# A minibinder for the helical face of holo-[acyl-carrier-protein] synthase

A phenylalanine on one of the target's helices marks this site, lying among other hydrophobic side chains and a border of lysines and arginines. The target is holo-[acyl-carrier-protein] synthase from Betaproteobacteria, and the binder is a 63-residue helical protein. All structures here are computer models, and every binding outcome is a prediction drawn from them, not a measurement.

Target sequence: MIFGIGTDIVEIQRIEKIFSKFNNRFAKKILSKKEYEAFQISNAPAHFLAKRFAAKEAVAKALGLGFRDPISFHGIEVDHNDLGAPFFKFNAQISKFLDQKKINKCHLSISDEKNIASAFVVLEV

Starting binder: DDDELIEIIRRLLRRAGLDVDDEEIRDALEFFKELFPDWSEEEIIEFVVDFLREVAEEERRAQ

Co-folded model of the target and the binder:
């Protein structure tokens, strides 16, 4: 049974604009420590950040809370399995919230093109 | 109104000892309002103040 769905689309040029204005401060605000380390060695940092931002927005929308307690950017981490497929890791506060809502599966798909990144999330109970 | 929000943010930053340019405040405010369309004005103000404070502190440490 589907608890919720969420999608988000991010223009790469908006991410590039934030880099020119604020350097890596936005990335540090959005990315977990592990994600930030990978971001620093990425050949396409604007795409890297846009994809994670879109993914985190999409799951926040699917939960119906946006970025209100307990949902936070640093509490959500995007990782990849051995096949390269993306999935979420959640901190303890978010994991507890998911358990309370009986959400047992979170599906994530990320796509990007030259000018945009998109993410789609499905939450199952 | 954005001009009112900019003034509030400027005052809060000055209380923290920071004199941030109004154009930088405006740029951050416009960007984060688009990023968080569902947030209240208070939530946006708090986020922008915290973000710009961290930016200013990082710039001082880099000197």
């Amino acid at each position: 049974m589907i608890f919720g769905i969420g999608t988000d689309i991010v223009e790469i040029q908006r991410i590039e604009k934030i880099f020119s204005k604020f350097n890596n401060r936005f990335a540090k605000k959005i990315l977990s420590k592990k994600e930030y380390e990978a971001f620093q060695i990425s050949n396409a940092p604007a795409h890297f950040l846009a994809k994670r931002f879109a993914a985190k927005e999409a799951v926040a929308k699917a939960l119906g809370l946006g970025f209100r307690d307990p949902i936070s950017f640093h509490g959500i981490e995007v990782d990849h399995n051995d096949l390269g497929a993306p999935f979420f890791k959640f901190n303890a506060q978010i994991s507890k919230f998911l358990d309370q809502k009986k959400i047992n599966k979170c599906h994530l798909s990320i796509s990007d093109e030259k000018n945009i990144a998109s993410a789609f999330v499905v939450l199952e109970v | 109104d954005d001009d009112e929000l900019i003034e509030i943010i400027r005052r809060l930053l000055r209380r923290a000892g920071l004199d941030v340019d109004d154009e930088e405040i405006r740029d951050a405010l416009e960007f984060f309002k688009e990023l968080f369309p569902d947030w209240s004005e208070e939530e946006i103000i708090e986020f922008v103040v915290d973000f710009l404070r961290e930016v200013a502190e990082e710039e001082r440490r880099a000197q």

The phenylalanine is target Phe22. The binder meets it and nearby Phe26 with its second and third helices, while the loop between them reaches toward target Phe67 and Phe73. All mutations are in the binder, and each mutant is made from, and compared with, the best design so far.

## The second helix and the aromatic patch

The first mutant combines Phe32Leu and Leu35Trp. Binder Phe32 rests on target Phe26, and Leu35 on target Phe26 and Phe53. By the model, this mutant is less likely to bind, and it is set aside. It has no reliable placement on the target, so its contacts cannot be read. Tryptophan may be too bulky for the space leucine fills, though the loss of the ring at 32 could also matter.

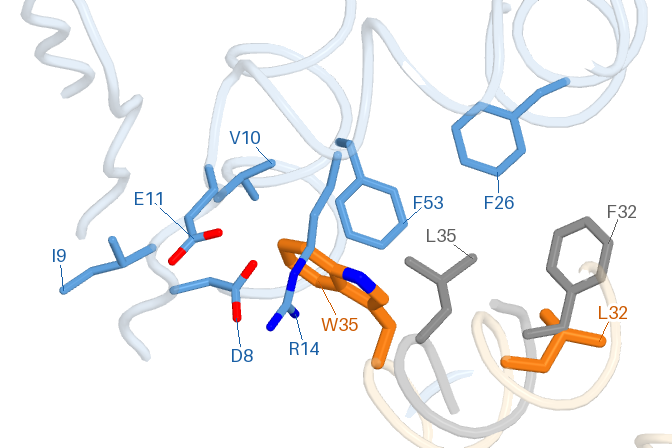
Leu35Trp and Phe32Leu, overlaid on the earlier pose near target Phe26 and Phe53, with old side chains in gray, new ones in orange and target residues in blue. Throughout, dashed lines are the polar contacts of just the one model drawn; the text follows the consensus of the predictions, so the two can differ.

Phe31Leu replaces a second-helix ring that lies against target Ile18 and Phe26. The model rates this mutant far more likely to bind, and it becomes the best design so far. Leu31 touches target Lys17, Ile18, Lys21 and Phe22, while binder Phe32 gains Ile18 and binder Phe47 gains Phe26. The smaller, branched side chain probably fits this spot better and lets its neighbors settle onto the patch.

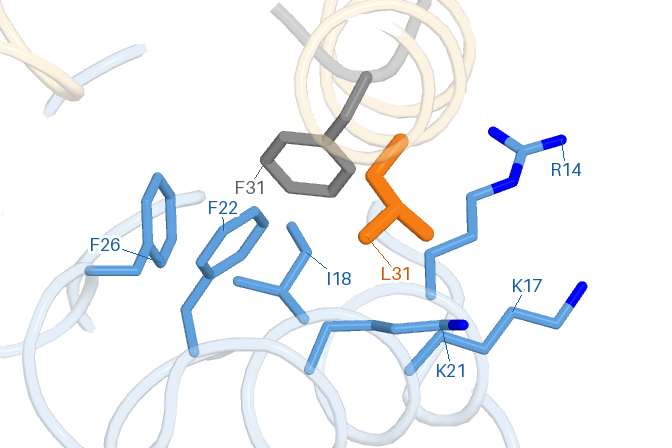
Phe31Leu with target Lys17, Ile18, Lys21, Phe22 and Phe26.

## Around target Phe22 and Arg25

Ala28Val and Val55Glu alter an alanine that faces target Phe22 and a third-helix valine that leans on target Arg25. Together they make binding less likely in the model, and neither is kept. Val28 still touches Phe22, and Glu55 adds a salt bridge to Arg25 while staying against it. These contacts do not explain the decline, although valine's weak preference for helices could contribute.

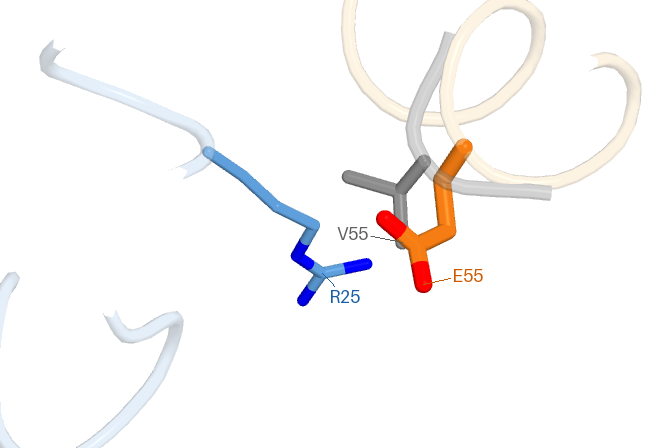
Val55Glu beside target Arg25.

The next mutant pairs Ala28Tyr, again opposite target Phe22, with Glu54Trp, which removes a salt bridge to target Lys29. It is much less likely to bind, by the model, and is dropped. Tyr28 reaches target Lys21 and Phe22, and Trp54 spreads over target Arg25, Lys28 and Lys29. However, binder Asp27 no longer packs against Lys21, nor binder Phe47 against Lys29. Either large ring may be displacing contacts that fit better.

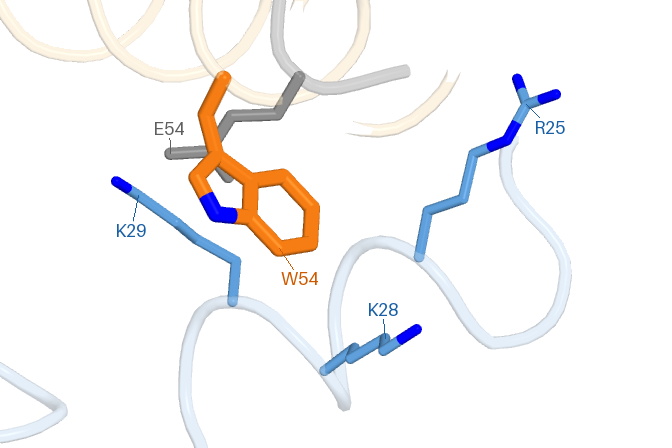
Glu54Trp with target Arg25, Lys28 and Lys29.

Glu54Gln alone removes the charge that pairs with target Lys29 but preserves the side chain's size. The predicted likelihood of binding is essentially unchanged, so Glu54 stays. The glutamine forms a hydrogen bond to the backbone of target Arg25. This salt bridge therefore appears replaceable by another polar contact.

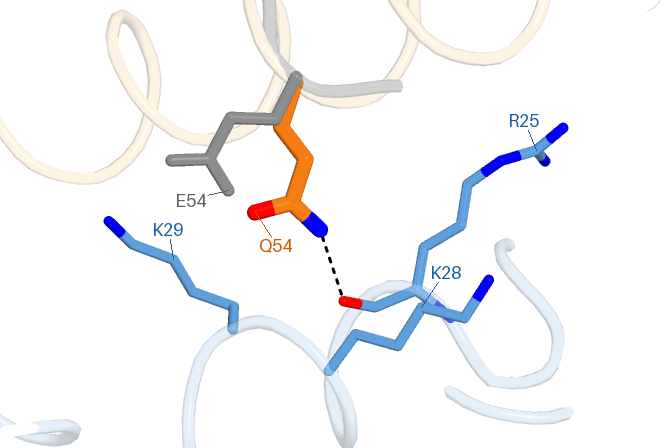
Glu54Gln with target Arg25, Lys28 and Lys29.

Asp38Glu lengthens a loop residue that only grazes target Lys61. It comes with Phe51Tyr, at a third-helix ring surrounded by target Phe22, Arg25, Phe26 and Lys29. Binding becomes far less likely, by the model, and both are discarded. The mutant finds no dependable position on the target. Burying tyrosine's hydroxyl in a largely nonpolar space is a plausible cause, but the two mutations are not separated.

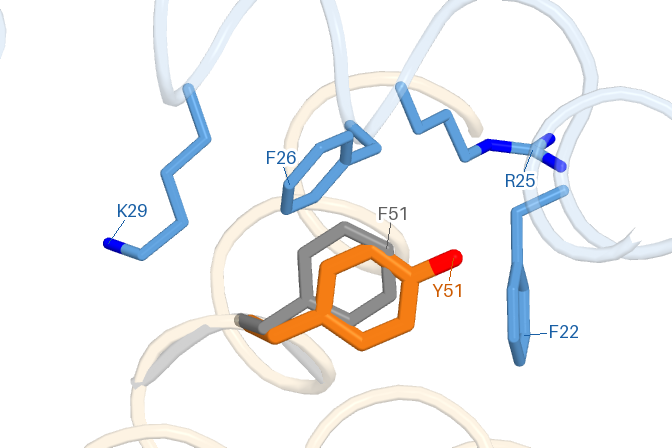
Phe51Tyr, overlaid on the earlier pose, among target Phe22, Arg25, Phe26 and Lys29.

Ala28Leu changes only the small residue facing target Phe22. The model finds this mutant less likely to bind, and alanine is retained. Leu28 still meets Phe22, but binder Leu31 loses target Lys21. Leucine suits helices well, so size is the likelier problem: a larger side chain may hold the helix away from the target. That would also fit the valine and tyrosine mutants.

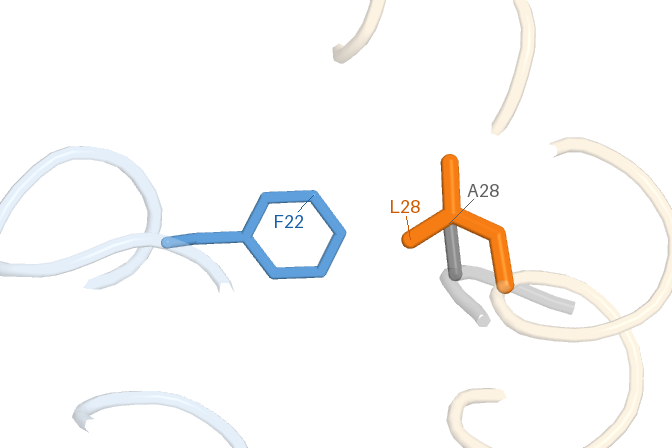
Ala28Leu against target Phe22.

## The second helix along target Arg14 and Ile18

Leu31Phe and Leu35Phe put rings in place of two leucines. Leu31 lies among target Lys17, Ile18, Lys21 and Phe22, and Leu35 now touches target Ile15, Phe26 and Phe53. This mutant is far less likely to bind in the model and is not carried forward. No trustworthy pose emerges. Restoring Phe31 undoes the earlier gain and may account for much of the loss, leaving the effect of Phe35 uncertain.

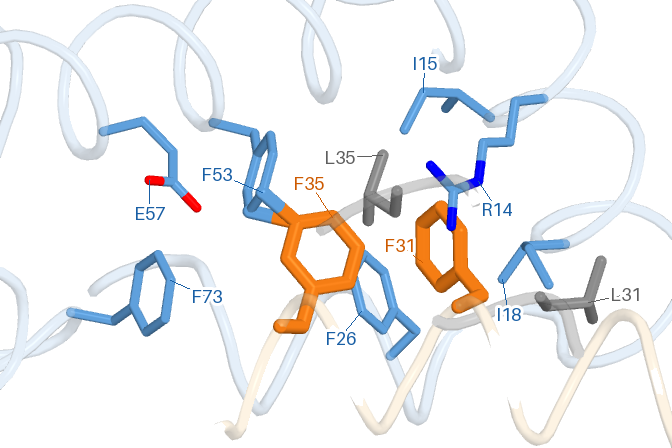
Leu31Phe and Leu35Phe with target Arg14, Ile15, Ile18, Phe26 and Phe53.

Glu34Ala and Asp50Ser each remove an acid. Binder Glu34 makes a backbone hydrogen bond with target Arg14, and Asp50, on the third helix, forms a salt bridge with target Lys29. By the model, the pair is more likely to bind, and both mutations are kept. Ala34 preserves the backbone bond and also packs against Arg14, while Ser50 hydrogen-bonds to Lys29. Short side chains may allow a closer approach at these edges, though either mutation could supply the gain.

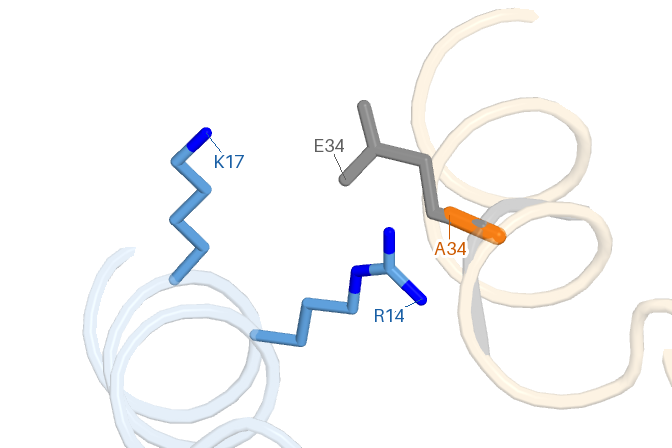
Glu34Ala near target Arg14 and Lys17.

Leu31Asn puts a polar side chain of similar size among target Lys17, Ile18, Lys21 and Phe22. The modeled chance of binding falls, so leucine remains. Of those partners, Asn31 keeps only Ile18, and binder Ala34 loses its backbone bond to target Arg14. An amide is probably a poor match for a surface made of hydrophobic residues and the carbon stems of lysines.

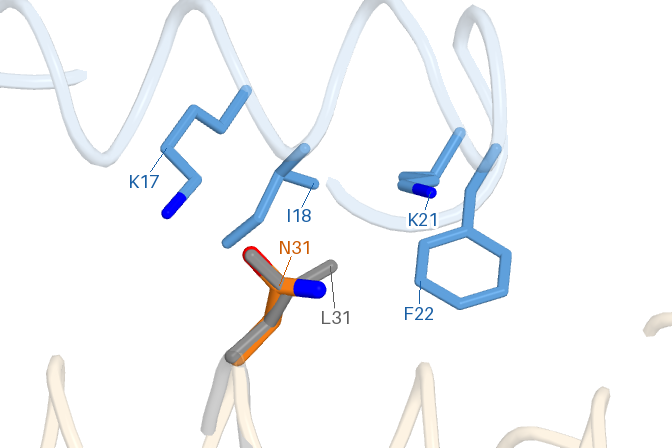
Leu31Asn with target Lys17, Ile18, Lys21 and Phe22.

## The loop and the ends of the helices

Glu43Gln and Glu59Lys lie at opposite ends of the third helix, where Glu43 forms a salt bridge with target Arg68 and Glu59 just brushes target Arg25. The mutant is about as likely to bind as before, by the model, and is not adopted. Gln43 hydrogen-bonds to Arg68, Lys59 has no lasting partner, and the backbone bond from binder Ala34 to target Arg14 is lost. Neither acid appears essential.

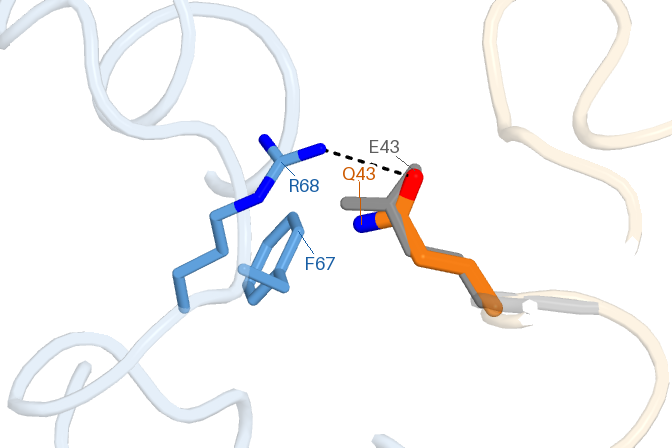
Glu43Gln near target Phe67 and Arg68.

Glu24Thr changes a second-helix residue touching target Phe22, and Phe36Lys replaces a loop ring that rests on target Phe53 and Phe73. The model judges the combination more likely to bind, making it the best design so far. Thr24 stays on Phe22. Lys36 lies along target Phe53 and Glu57 and forms salt bridges with target Asp8 and Glu57, despite the like charge of target Lys61 nearby. Binder Trp39 shifts from target Phe67 and Phe73 to Phe53, and binder Leu35 gains target Ile18. Lysine's nonpolar stem and charged tip seem suited to this mixed surface, but the gain could also come from the repacking or from Thr24.

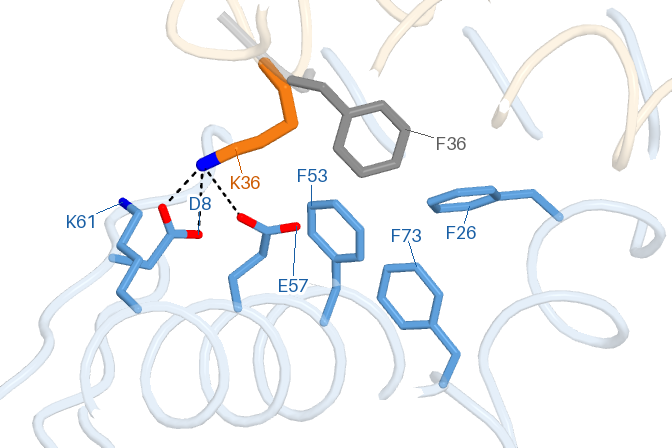
Phe36Lys with target Asp8, Phe53, Glu57, Lys61 and Phe73.

Glu43Arg reverses the charge of a residue that by now has no consistent target contact. Alongside it, Glu54Asp shortens an acid that lies against target Lys29 and pairs with its charge. Predicted binding becomes more likely, and both are carried forward. Arg43 packs against target Phe67, while Asp54 keeps both interactions with Lys29. Arginine's flat, charged end often sits well on aromatic rings, which may explain the gain, although it is not tested alone.

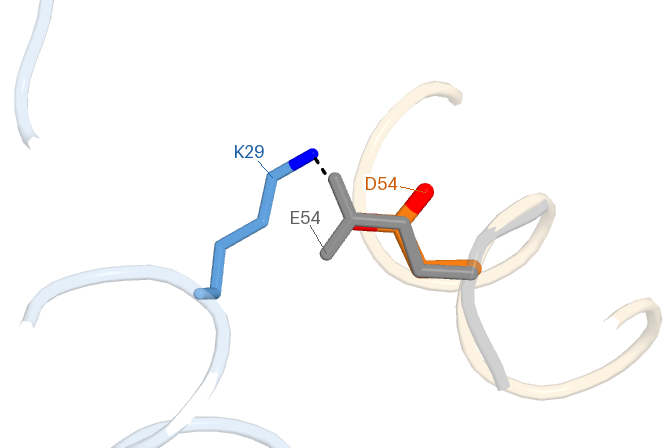
Glu54Asp beside target Lys29.

## The hydrophobic center and the adjoining acidic patch

Leu35Tyr and Trp39His alter neighboring parts of the interface. Binder Leu35 now contacts target Arg14, Ile15, Ile18, Phe26 and Phe53, while Trp39 covers target Phe53 and Glu57 and hydrogen-bonds to the latter. The mutant is much less likely to bind, according to the model, and is rejected. Its position on the target is unresolved. Every mutant with a ring at 35 shares this result, suggesting limited room there, but each also carries a second mutation.

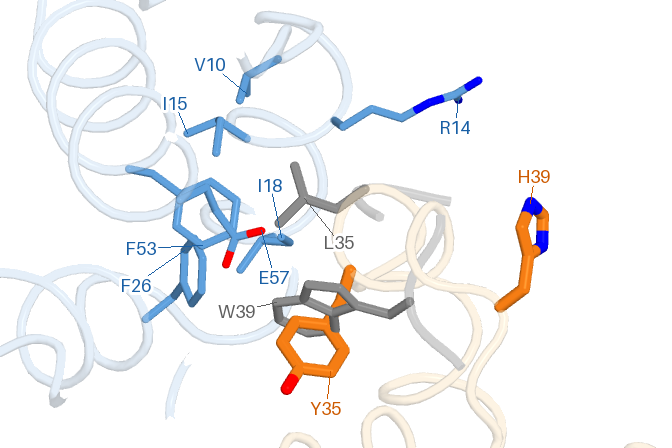
Leu35Tyr and Trp39His, overlaid on the earlier pose, with target Ile15, Ile18, Phe26, Phe53 and Glu57.

Phe51Leu removes the binder ring enclosed by target Phe22, Arg25, Phe26 and Lys29. This single mutation makes binding far less likely in the model, and Phe51 is retained. Leu51 reaches only Phe22 and Arg25. The loss spreads to the second helix, where Thr24 and Leu31 leave target Phe22 and Leu35 leaves target Phe26. The ring probably fills the space in a way that seats both helices.

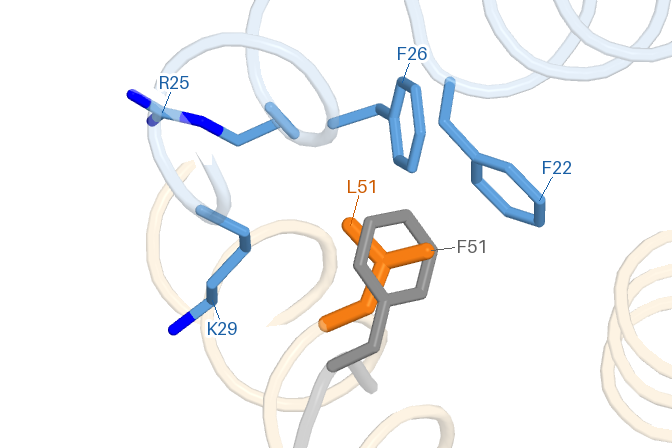
Phe51Leu with target Phe22, Arg25, Phe26 and Lys29.

Leu18Phe changes a binder loop residue with no regular target contact. Its companion, Lys36Met, removes the charge that pairs with target Asp8 and Glu57 from a side chain resting on target Phe53. By the model, the mutant is neither clearly more nor less likely to bind, so the design stays as it is. Phe18 makes no steady contact either. Met36 keeps Phe53, and binder Trp39 returns to target Phe67 and Phe73. The loop seems to have two comparable arrangements, so the lysine's salt bridges appear optional.

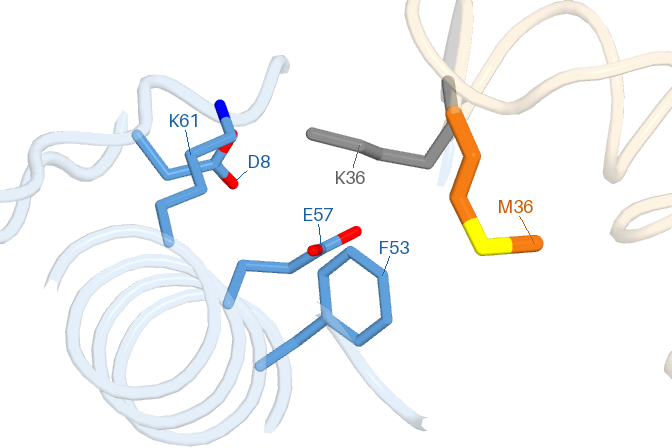
Lys36Met with target Asp8, Phe53, Glu57 and Lys61.

Leu31Met and Phe51Met place flexible side chains on either side of target Phe22. Leu31 also touches target Lys17, Ile18 and Lys21, and Phe51 also touches target Arg25, Phe26 and Lys29. The model makes this mutant far less likely to bind, and it is not kept. Met31 retains only Ile18 and Lys21. Met51 touches the same residues as the ring did, but binder Asp54 stops packing against Lys29 and binder Glu59 loses a salt bridge to Arg25. Hydrophobicity alone seems insufficient, though the loss cannot be assigned to either position.

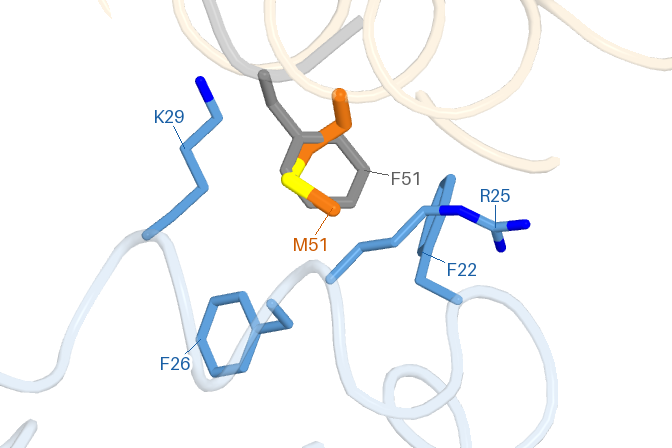
Phe51Met with target Phe22, Arg25, Phe26 and Lys29.

## The whole interface

The best design overall carries Glu24Thr, Phe31Leu, Glu34Ala, Phe36Lys, Glu43Arg, Asp50Ser and Glu54Asp. Its interface is modeled with confidence, and it is predicted to be far more likely to bind than the starting design.

Final binder: DDDELIEIIRRLLRRAGLDVDDETIRDALELFKALKPDWSEERIIEFVVSFLRDVAEEERRAQ

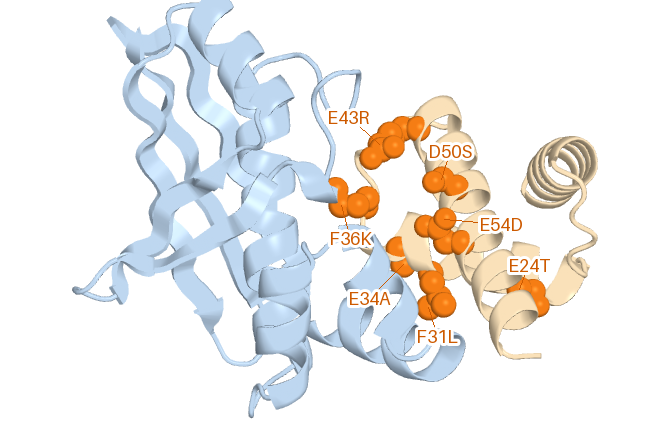
The final complex, with the target in pale blue, the binder in pale orange and side chains that differ from the start as orange spheres.

The predictions favor a closely fitted hydrophobic center over target Ile18, Phe22, Phe26 and Phe53. Single mutations give the clearest support for phenylalanine at binder position 51, leucine at 31 and a small alanine at 28. Leu35 also appears important, on evidence from paired mutations, and Phe32 and Phe47 complete the packing on target Phe26.

The edges are more tolerant. The favored design has short side chains at binder positions 24, 34 and 50, a long lysine or methionine at 36 beside Trp39, and Arg43 against target Phe67. Binder Asp27, Asp54 and Glu58 meet the target's basic border, although an added salt bridge does not by itself make predicted binding more likely. The changes to avoid are extra bulk at 28, a ring or a polar amide at 31, and loss of the ring at 51. Less certainly, the predictions also disfavor aromatic residues at 35 and a hydroxyl on the ring at 51.